The target was an N-acetyltransferase family protein from Alphaproteobacteria.

Target sequence: MTFQIRDATPSDAAAILPIFNQAVLETTAVWSDQPSDLASREEWIHTRVSKNLPVLVCEAEGAILGYAALSDFRPLDGYRSTKENSVFVDITQHRRGIGRALMTVLLQRARQIEAHAVVAAIDSTNAASISLHGSFGFAEVGRLPQVGQKFGSWLDLIYMQKLL

Starting binder sequence: MEEIVDRFIALLDKYRESGSDEDYRELLALARSLPLRLRAYFYNNYALLLDDEDSEEEVRELVKEAMRKFGAESSSSSQ

In silico complex, binder last:
């Protein structure tokens, strides 16, 4: 059995939504306690696609196993060549390599849109995400202690960066 | 709490050796009973927990650290 990476369309929002909400409700990958809804996920995809920013899904046998995207890093014009990445994998899937496959294609797409830098904002205790990004040549470039909170705990933010 | 941590590590080791759906479901079922911060740690670190690297000491140390923080911070009721 193999999986493939493809561009998302707004119709993939229904499959993306439970993966995002799992991250909101069950993890520290998203620092919000407010789950999203279908319309918001559709708009999230549409907004990125309309700006030529990649949104990718990992698909096998008709099921979406994970997704990844690039976003603008910050709104001011001087940041236009710096993107922020996100990668989410459905925790109920135990197949290895989904996050790596998404990241591989996401970075190829980052080069195609001429991004200069890609930044990831990661919970300091998310060793899996830190390791994954490190294997793609990201390096820790900053640490912001106790800038977030979730589940009754303070969270430290690590910024990792890759120059393309 | 340490008994649950030890059981979690034992199930993780079992799953690492078998790779079976049954062992993975058992691991997830136990994870649902963990306090939210520990459960979030497990769910964040899905890829590491499934790696062939020796993750037992890393998981044990991170769970111990979370237990120290959990005991110093208010805990919330969770499933």
């Amino acid at each position: 059995m193999t999986f493939q990476i493809r561009d998302a369309t707004p119709s993939d929002a229904a499959a993306i939504l439970p993966i995002f909400n799992q991250a909101v409700l069950e993890t520290t990958a998203v620092w919000s306690d407010q789950p999203s809804d279908l319309a918001s996920r559709e708009e999230w995809i549409h907004t990125r696609v309309s700006k030529n920013l990649p949104v990718l899904v990992c698909e096998a046998e008709g099921a979406i196993l994970g997704y990844a995207a690039l976003s603008d890093f910050r709104p001011l014009d001087g940041y236009r060549s710096t993107k922020e990445n996100s990668v989410f994998v459905d925790i109920t899937q135990h197949r290895r390599g989904i996050g790596r496959a998404l990241m591989t294609v996401l970075l190829q797409r980052a080069r195609q849109i001429e991004a200069h830098a890609v930044v990831a904002a990661i919970d300091s205790t998310n060793a899996a995400s830190i390791s994954l990004h490190g294997s793609f040549g990201f390096a820790e470039v900053g640490r912001l202690p106790q800038v977030g909170q979730k589940f009754g705990s303070w969270l430290d933010l690590i910024y990792m960066q890759k120059l393309l | 709490m340490e008994e649950i941590v030890d059981r979690f590590i034992a199930l993780l080791d079992k799953y690492r050796e078998s790779g079976s759906d049954e062992d993975y479901r058992e691991l997830l079922a136990l994870a649902r009973s963990l306090p939210l911060r520990l459960r979030a740690y497990f769910y964040n670190n899905y890829a590491l927990l499934l790696d062939d690297e020796d993750s037992e000491e890393e998981v044990r140390e991170l769970v111990k650290e979370a237990m120290r923080k959990f005991g110093a911070e208010s805990s919330s009721s969770s499933q």

All structures and effects on binding described here came from computational prediction, not from laboratory tests.

The first mutant was Y24R/Y46H. Binder Y24 hydrogen-bonded to the target's I91 backbone and lay against T92 and H94, while Y46 had no lasting contact. When introduced into this binder, the edits had little predicted effect on binding, and neither was kept. In a shifted pose, R24 hydrogen-bonded to target H94 as binder D21 let go of it, and H46 reached target V89 and I91. Gains and losses may have cancelled.

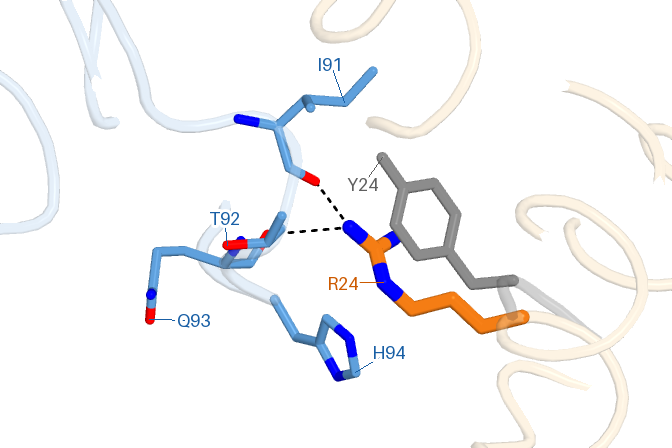
Y24R beside target I91, T92, Q93 and H94, with the old side chain gray, the new one orange and target residues blue. Here and below, any dashes link polar atoms that lie close in one sampled model; the text follows the consensus of the predictions, so the two can differ.

In R39Q/S74A, R39 in the binder's third helix had formed a salt bridge with target E26, and loop residue S74 had no stable contact. Of the two designs, the better predicted binder was the mutant, which became the running best. Q39 only grazed E26, but the binder shifted, bringing its Y15 and R16 backbone to target R95. The salt bridge seemed dispensable, though neither edit could be credited alone.

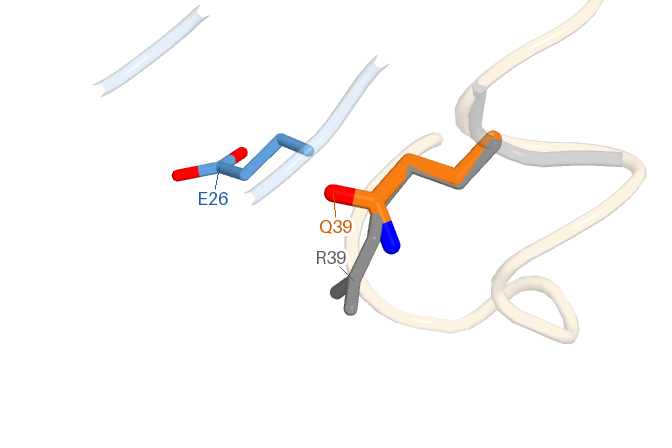
R39Q beside target E26.

Y43R/E53D changed binder Y43, which rested on target E26, T27 and I91, and binder E53, which paired with target R95. Following these edits, the binder was predicted to bind far more weakly, and they were dropped. No reliable pose emerged. Arginine may have suited the partly nonpolar patch poorly, or the shorter aspartate may have fallen short of R95.

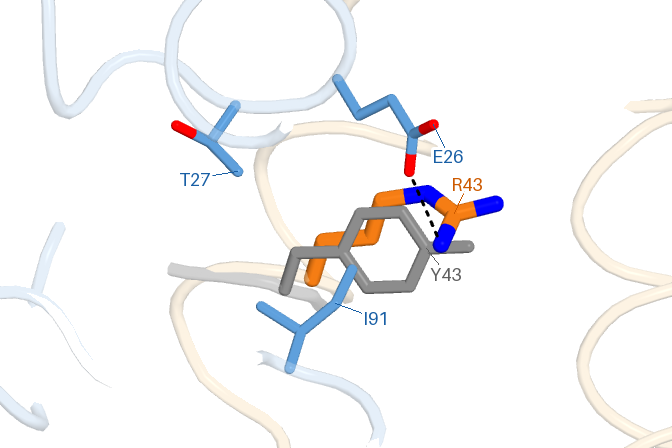
Y43R with target E26, T27 and I91.

Q39N/N45D altered the binder's light contact with target E26 and replaced N45, which hydrogen-bonded to the target backbone at T125, A127 and A128. The modelled complex was far less stable, and the running best stood. The mutant could not be placed with confidence. N45D was the likelier cause, since aspartate cannot donate hydrogen bonds as an amide does and would bring a charge against the backbone.

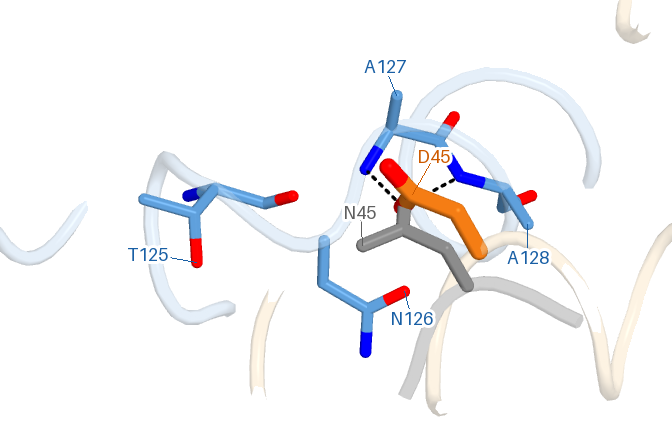
N45D with target T125, N126, A127 and A128.

E53D/D54L edited a binder loop, where E53 formed its salt bridge with target R95 and D54 had no regular partner. Introducing the pair severely impaired predicted binding, and it was discarded. Again the pose was uncertain. E53D had now appeared in two such mutants, suggesting that side-chain length mattered here, although it was never tested alone.

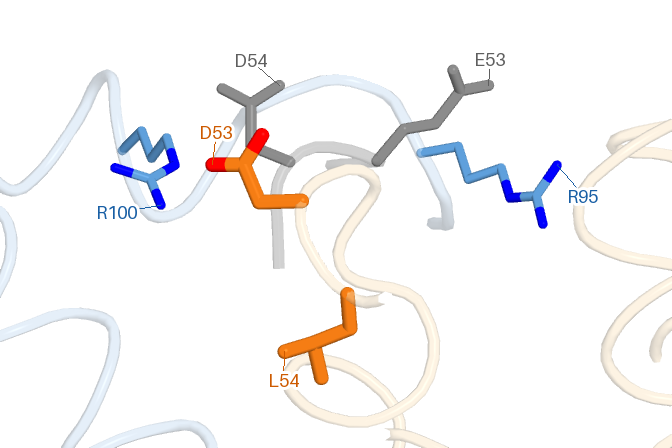
E53D/D54L laid onto the earlier design's pose, with target R95 and R100.

Y24T/A40T replaced the binder tyrosine lying along target I91, T92 and H94, and the alanine nestled against target T27 and F151. The running best was by far the better predicted binder of the two and was retained. The mutant gave no trustworthy pose. Threonine could have been too short at 24 or too bulky at 40, and its branched side chain is also less suited to helices.

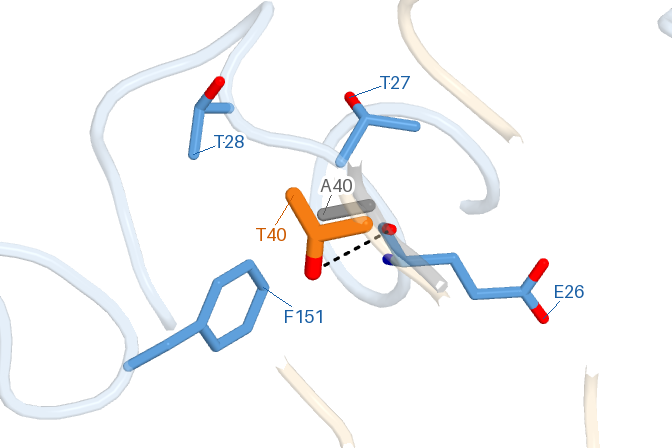
A40T with target E26, T27, T28 and F151.

L36K/N44D came next. Binder L36 leaned on target F151, while N44 hydrogen-bonded to the backbone and side chain of target T28 and touched N126. Following the edits, predicted binding was stronger, and both were carried forward. K36 kept the F151 contact and added a hydrogen bond to the target's L25 backbone and a salt bridge with E26. D44 held on to T28 despite the like charge of target D123 nearby, and in the shifted pose binder R37 paired with D123. Lysine's greasy stem and charged tip plausibly suited this mixed surface, but its share of the gain was not isolated.

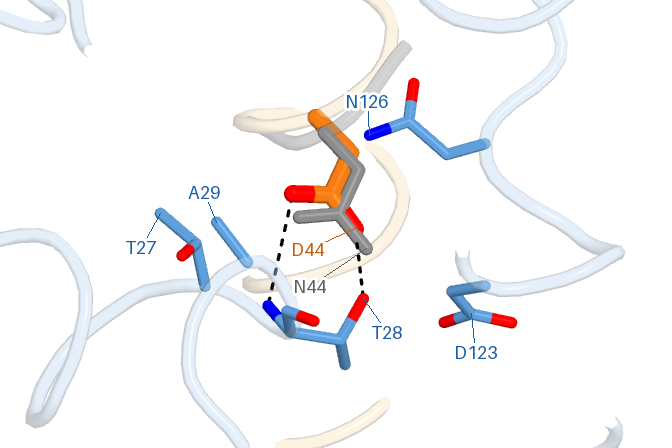
N44D with target T27, T28, A29, D123 and N126.

In Q39E/Y41F, binder Q39 had by now been hydrogen-bonding to target E26, and Y41 brushed target T125. The predicted complex was about equally stable, so the running best stayed. E39 put a negative charge near E26, while F41 settled against T125. Better packing may have offset the repulsion.

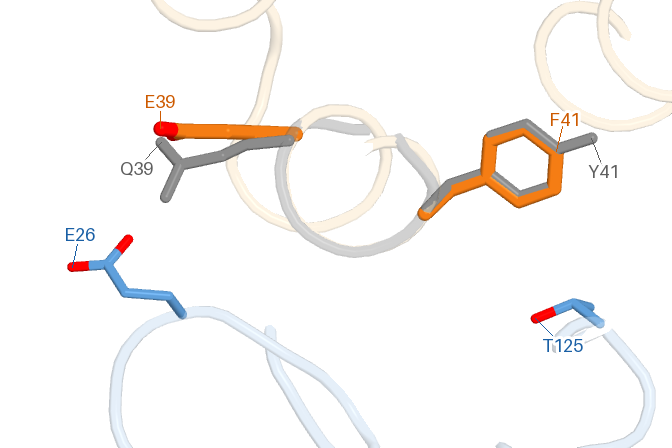
Q39E/Y41F with target E26 and T125.

Y43L/K69R changed binder Y43, which contacted target E26 and I91 and reached H94 through a backbone hydrogen bond, and K69, which skimmed target T125. In this binder the edits improved predicted binding, giving a new running best. L43 kept only the E26 contact, and R69 lightly touched target S124 and T125. Binder Y15 and D21 moved from target R95 to hydrogen-bond with H94. A compact nonpolar residue at 43 may have eased that seating, though K69R could also have contributed.

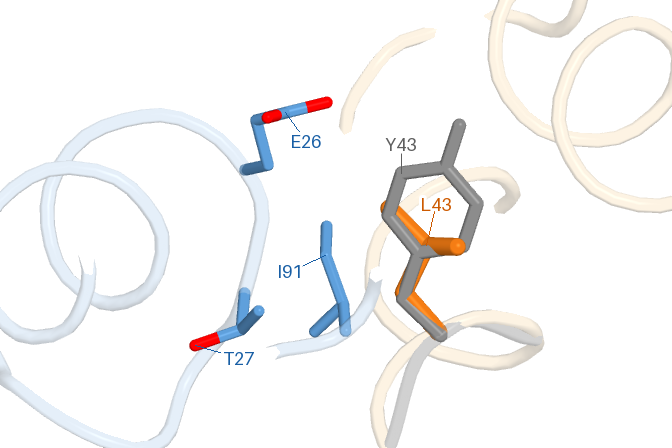
Y43L with target E26, T27 and I91.

R60K/E61R involved residues of the binder's fourth helix that had no sustained target contact. Of the two designs, the running best was predicted to bind better, and it was kept. The new side chains did not engage the target either, and small packing changes around target T125 and I91 did not explain the decline.

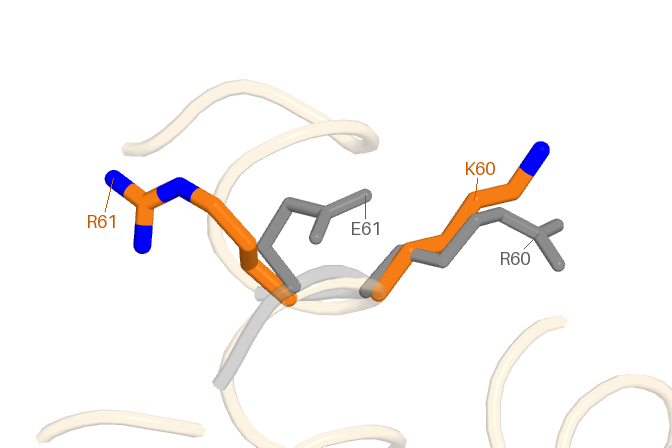
R60K/E61R, with no target residue close enough to draw.

L30H/L62F replaced leucines in the binder's second and fourth helices, neither steadily touching the target. Following these edits, predicted binding was much weaker, and they were set aside. F62 reached target A127 as binder L48 lost it, and binder D51 and D52 lost their salt bridges with target R96. H30 made no contact, but a polar residue there may have disturbed the binder's own packing.

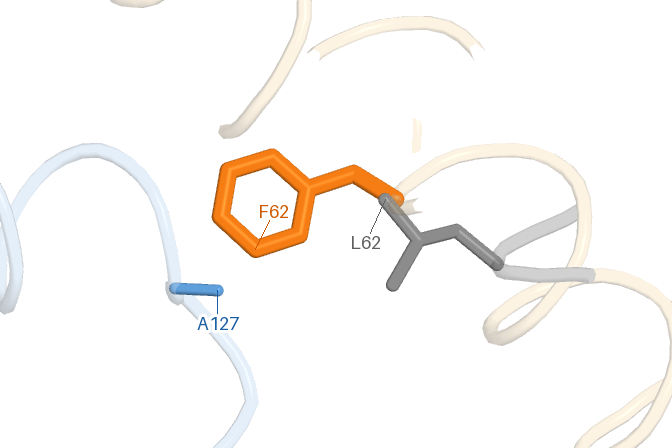
L62F beside target A127.

In Y15F/L50F, binder Y15 had lain against target H94 and hydrogen-bonded to it, while L50 just reached target R96. The complex was predicted to be far less stable, and neither edit was adopted. F15 touched H94 and R95 but lacked the hydroxyl for the hydrogen bond. F50 made a backbone hydrogen bond with target R95, and the binder's L48 contact with target A127 and salt bridges to R96 disappeared. Either the missing hydroxyl or the added bulk could have been responsible.

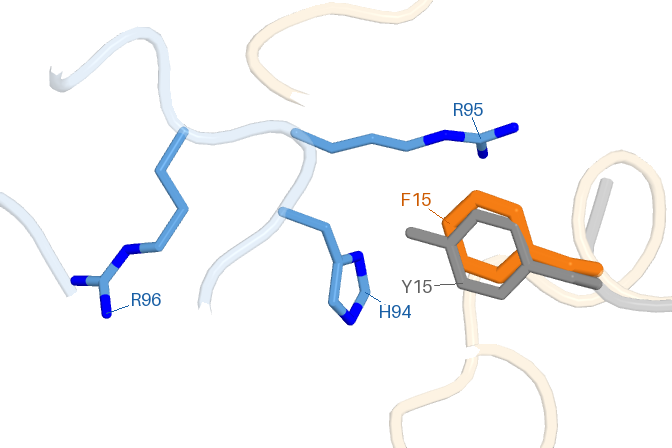
Y15F with target H94, R95 and R96.

F8M/L62F changed binder positions that had no persistent contact with the target. Introducing them left predicted binding essentially unchanged, and the running best remained. M8 made no contact, F62 again met target A127, and the salt bridges to target R96 again broke. That tolerance pointed to L30H as the likelier problem in L30H/L62F.

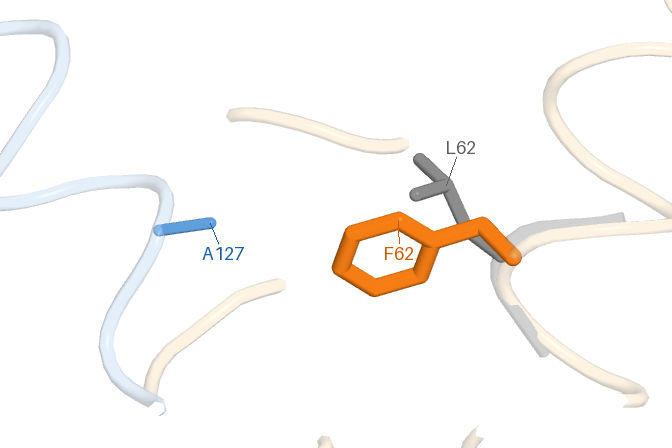
L62F with target A127.

E58A/A66G trimmed side chains in the binder's fourth helix, neither with a steady target partner. Neither design was the clearly better predicted binder, so the edits were not kept. The new residues stayed clear of the target, and the salt bridges to target R96 were lost once more, suggesting that they contributed little.

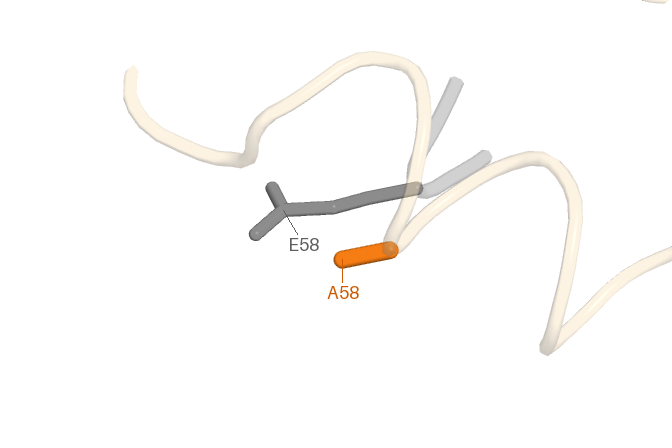
E58A, with no target residue near enough to show.

A10E/L62F paired edits in the binder's first and fourth helices, at residues lacking stable target contacts. Afterwards the binder was predicted to bind about as strongly as before, and the running best held. Neither new residue engaged the target consistently, so even the contact of F62 with target A127 appeared incidental.

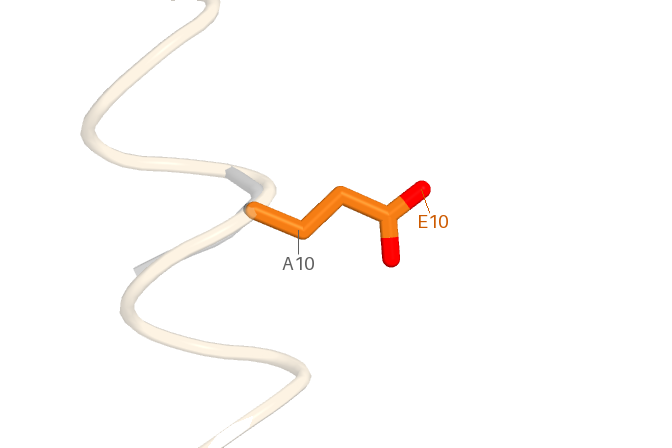
A10E, with no target residue within drawing range.

K14R/D54Y changed K14 in the binder's first helix and D54 in a loop, neither in regular contact with the target. The modelled complex was more stable, and the mutant became the running best. Neither R14 nor Y54 gained a steady contact, and binder D52 lost its salt bridge to target R96, so the contacts left the improvement unexplained.

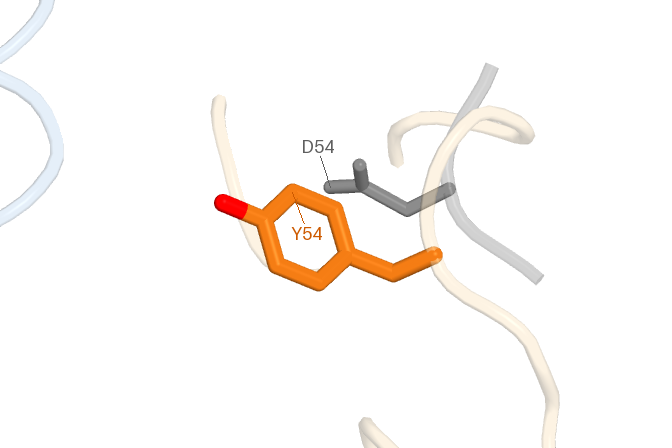
D54Y, with no target residue close enough to appear.

That mutant was the best design overall. It carried K14R/L36K/R39Q/Y43L/N44D/D54Y/K69R/S74A, had a confidently modelled interface, and was predicted to bind far better than the starting binder.

Final binder sequence: MEEIVDRFIALLDRYRESGSDEDYRELLALARSLPKRLQAYFLDNYALLLDDEYSEEEVRELVKEAMRRFGAEASSSSQ

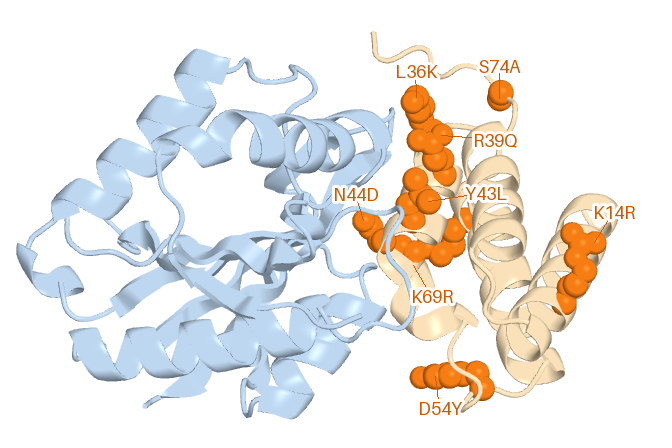
The final complex, with the target pale blue, the binder pale orange and side chains that differ from the start as orange spheres.

The predictions favored a binder whose third helix carried much of the interface. That meant an amide at 45 for the target backbone at T125, A127 and A128, with a leucine at 48 packed alongside, and a short hydrogen-bonding residue at 44 for target T28. It also meant a small alanine at 40 against target T27 and F151, and a compact nonpolar residue at 43. Long basic side chains suited 36 and 37, where they lay on target F151 and reached the L25 backbone and D123 respectively. Target E26 paired with binder R32 in the final model and needed no positive charge at 39. Around the target's I91 to R95 loop, the models favored tyrosines at binder positions 15 and 24, an aspartate at 21 for H94, and an acidic binder loop near R95, while salt bridges to R96 appeared optional.

Since edits always came in pairs, the warnings were provisional. The predictions argued most consistently against shortening binder E53, and also against charge at 43 or 45, threonine at 24 or 40, histidine in place of L30, and losing the Y15 hydroxyl while enlarging L50.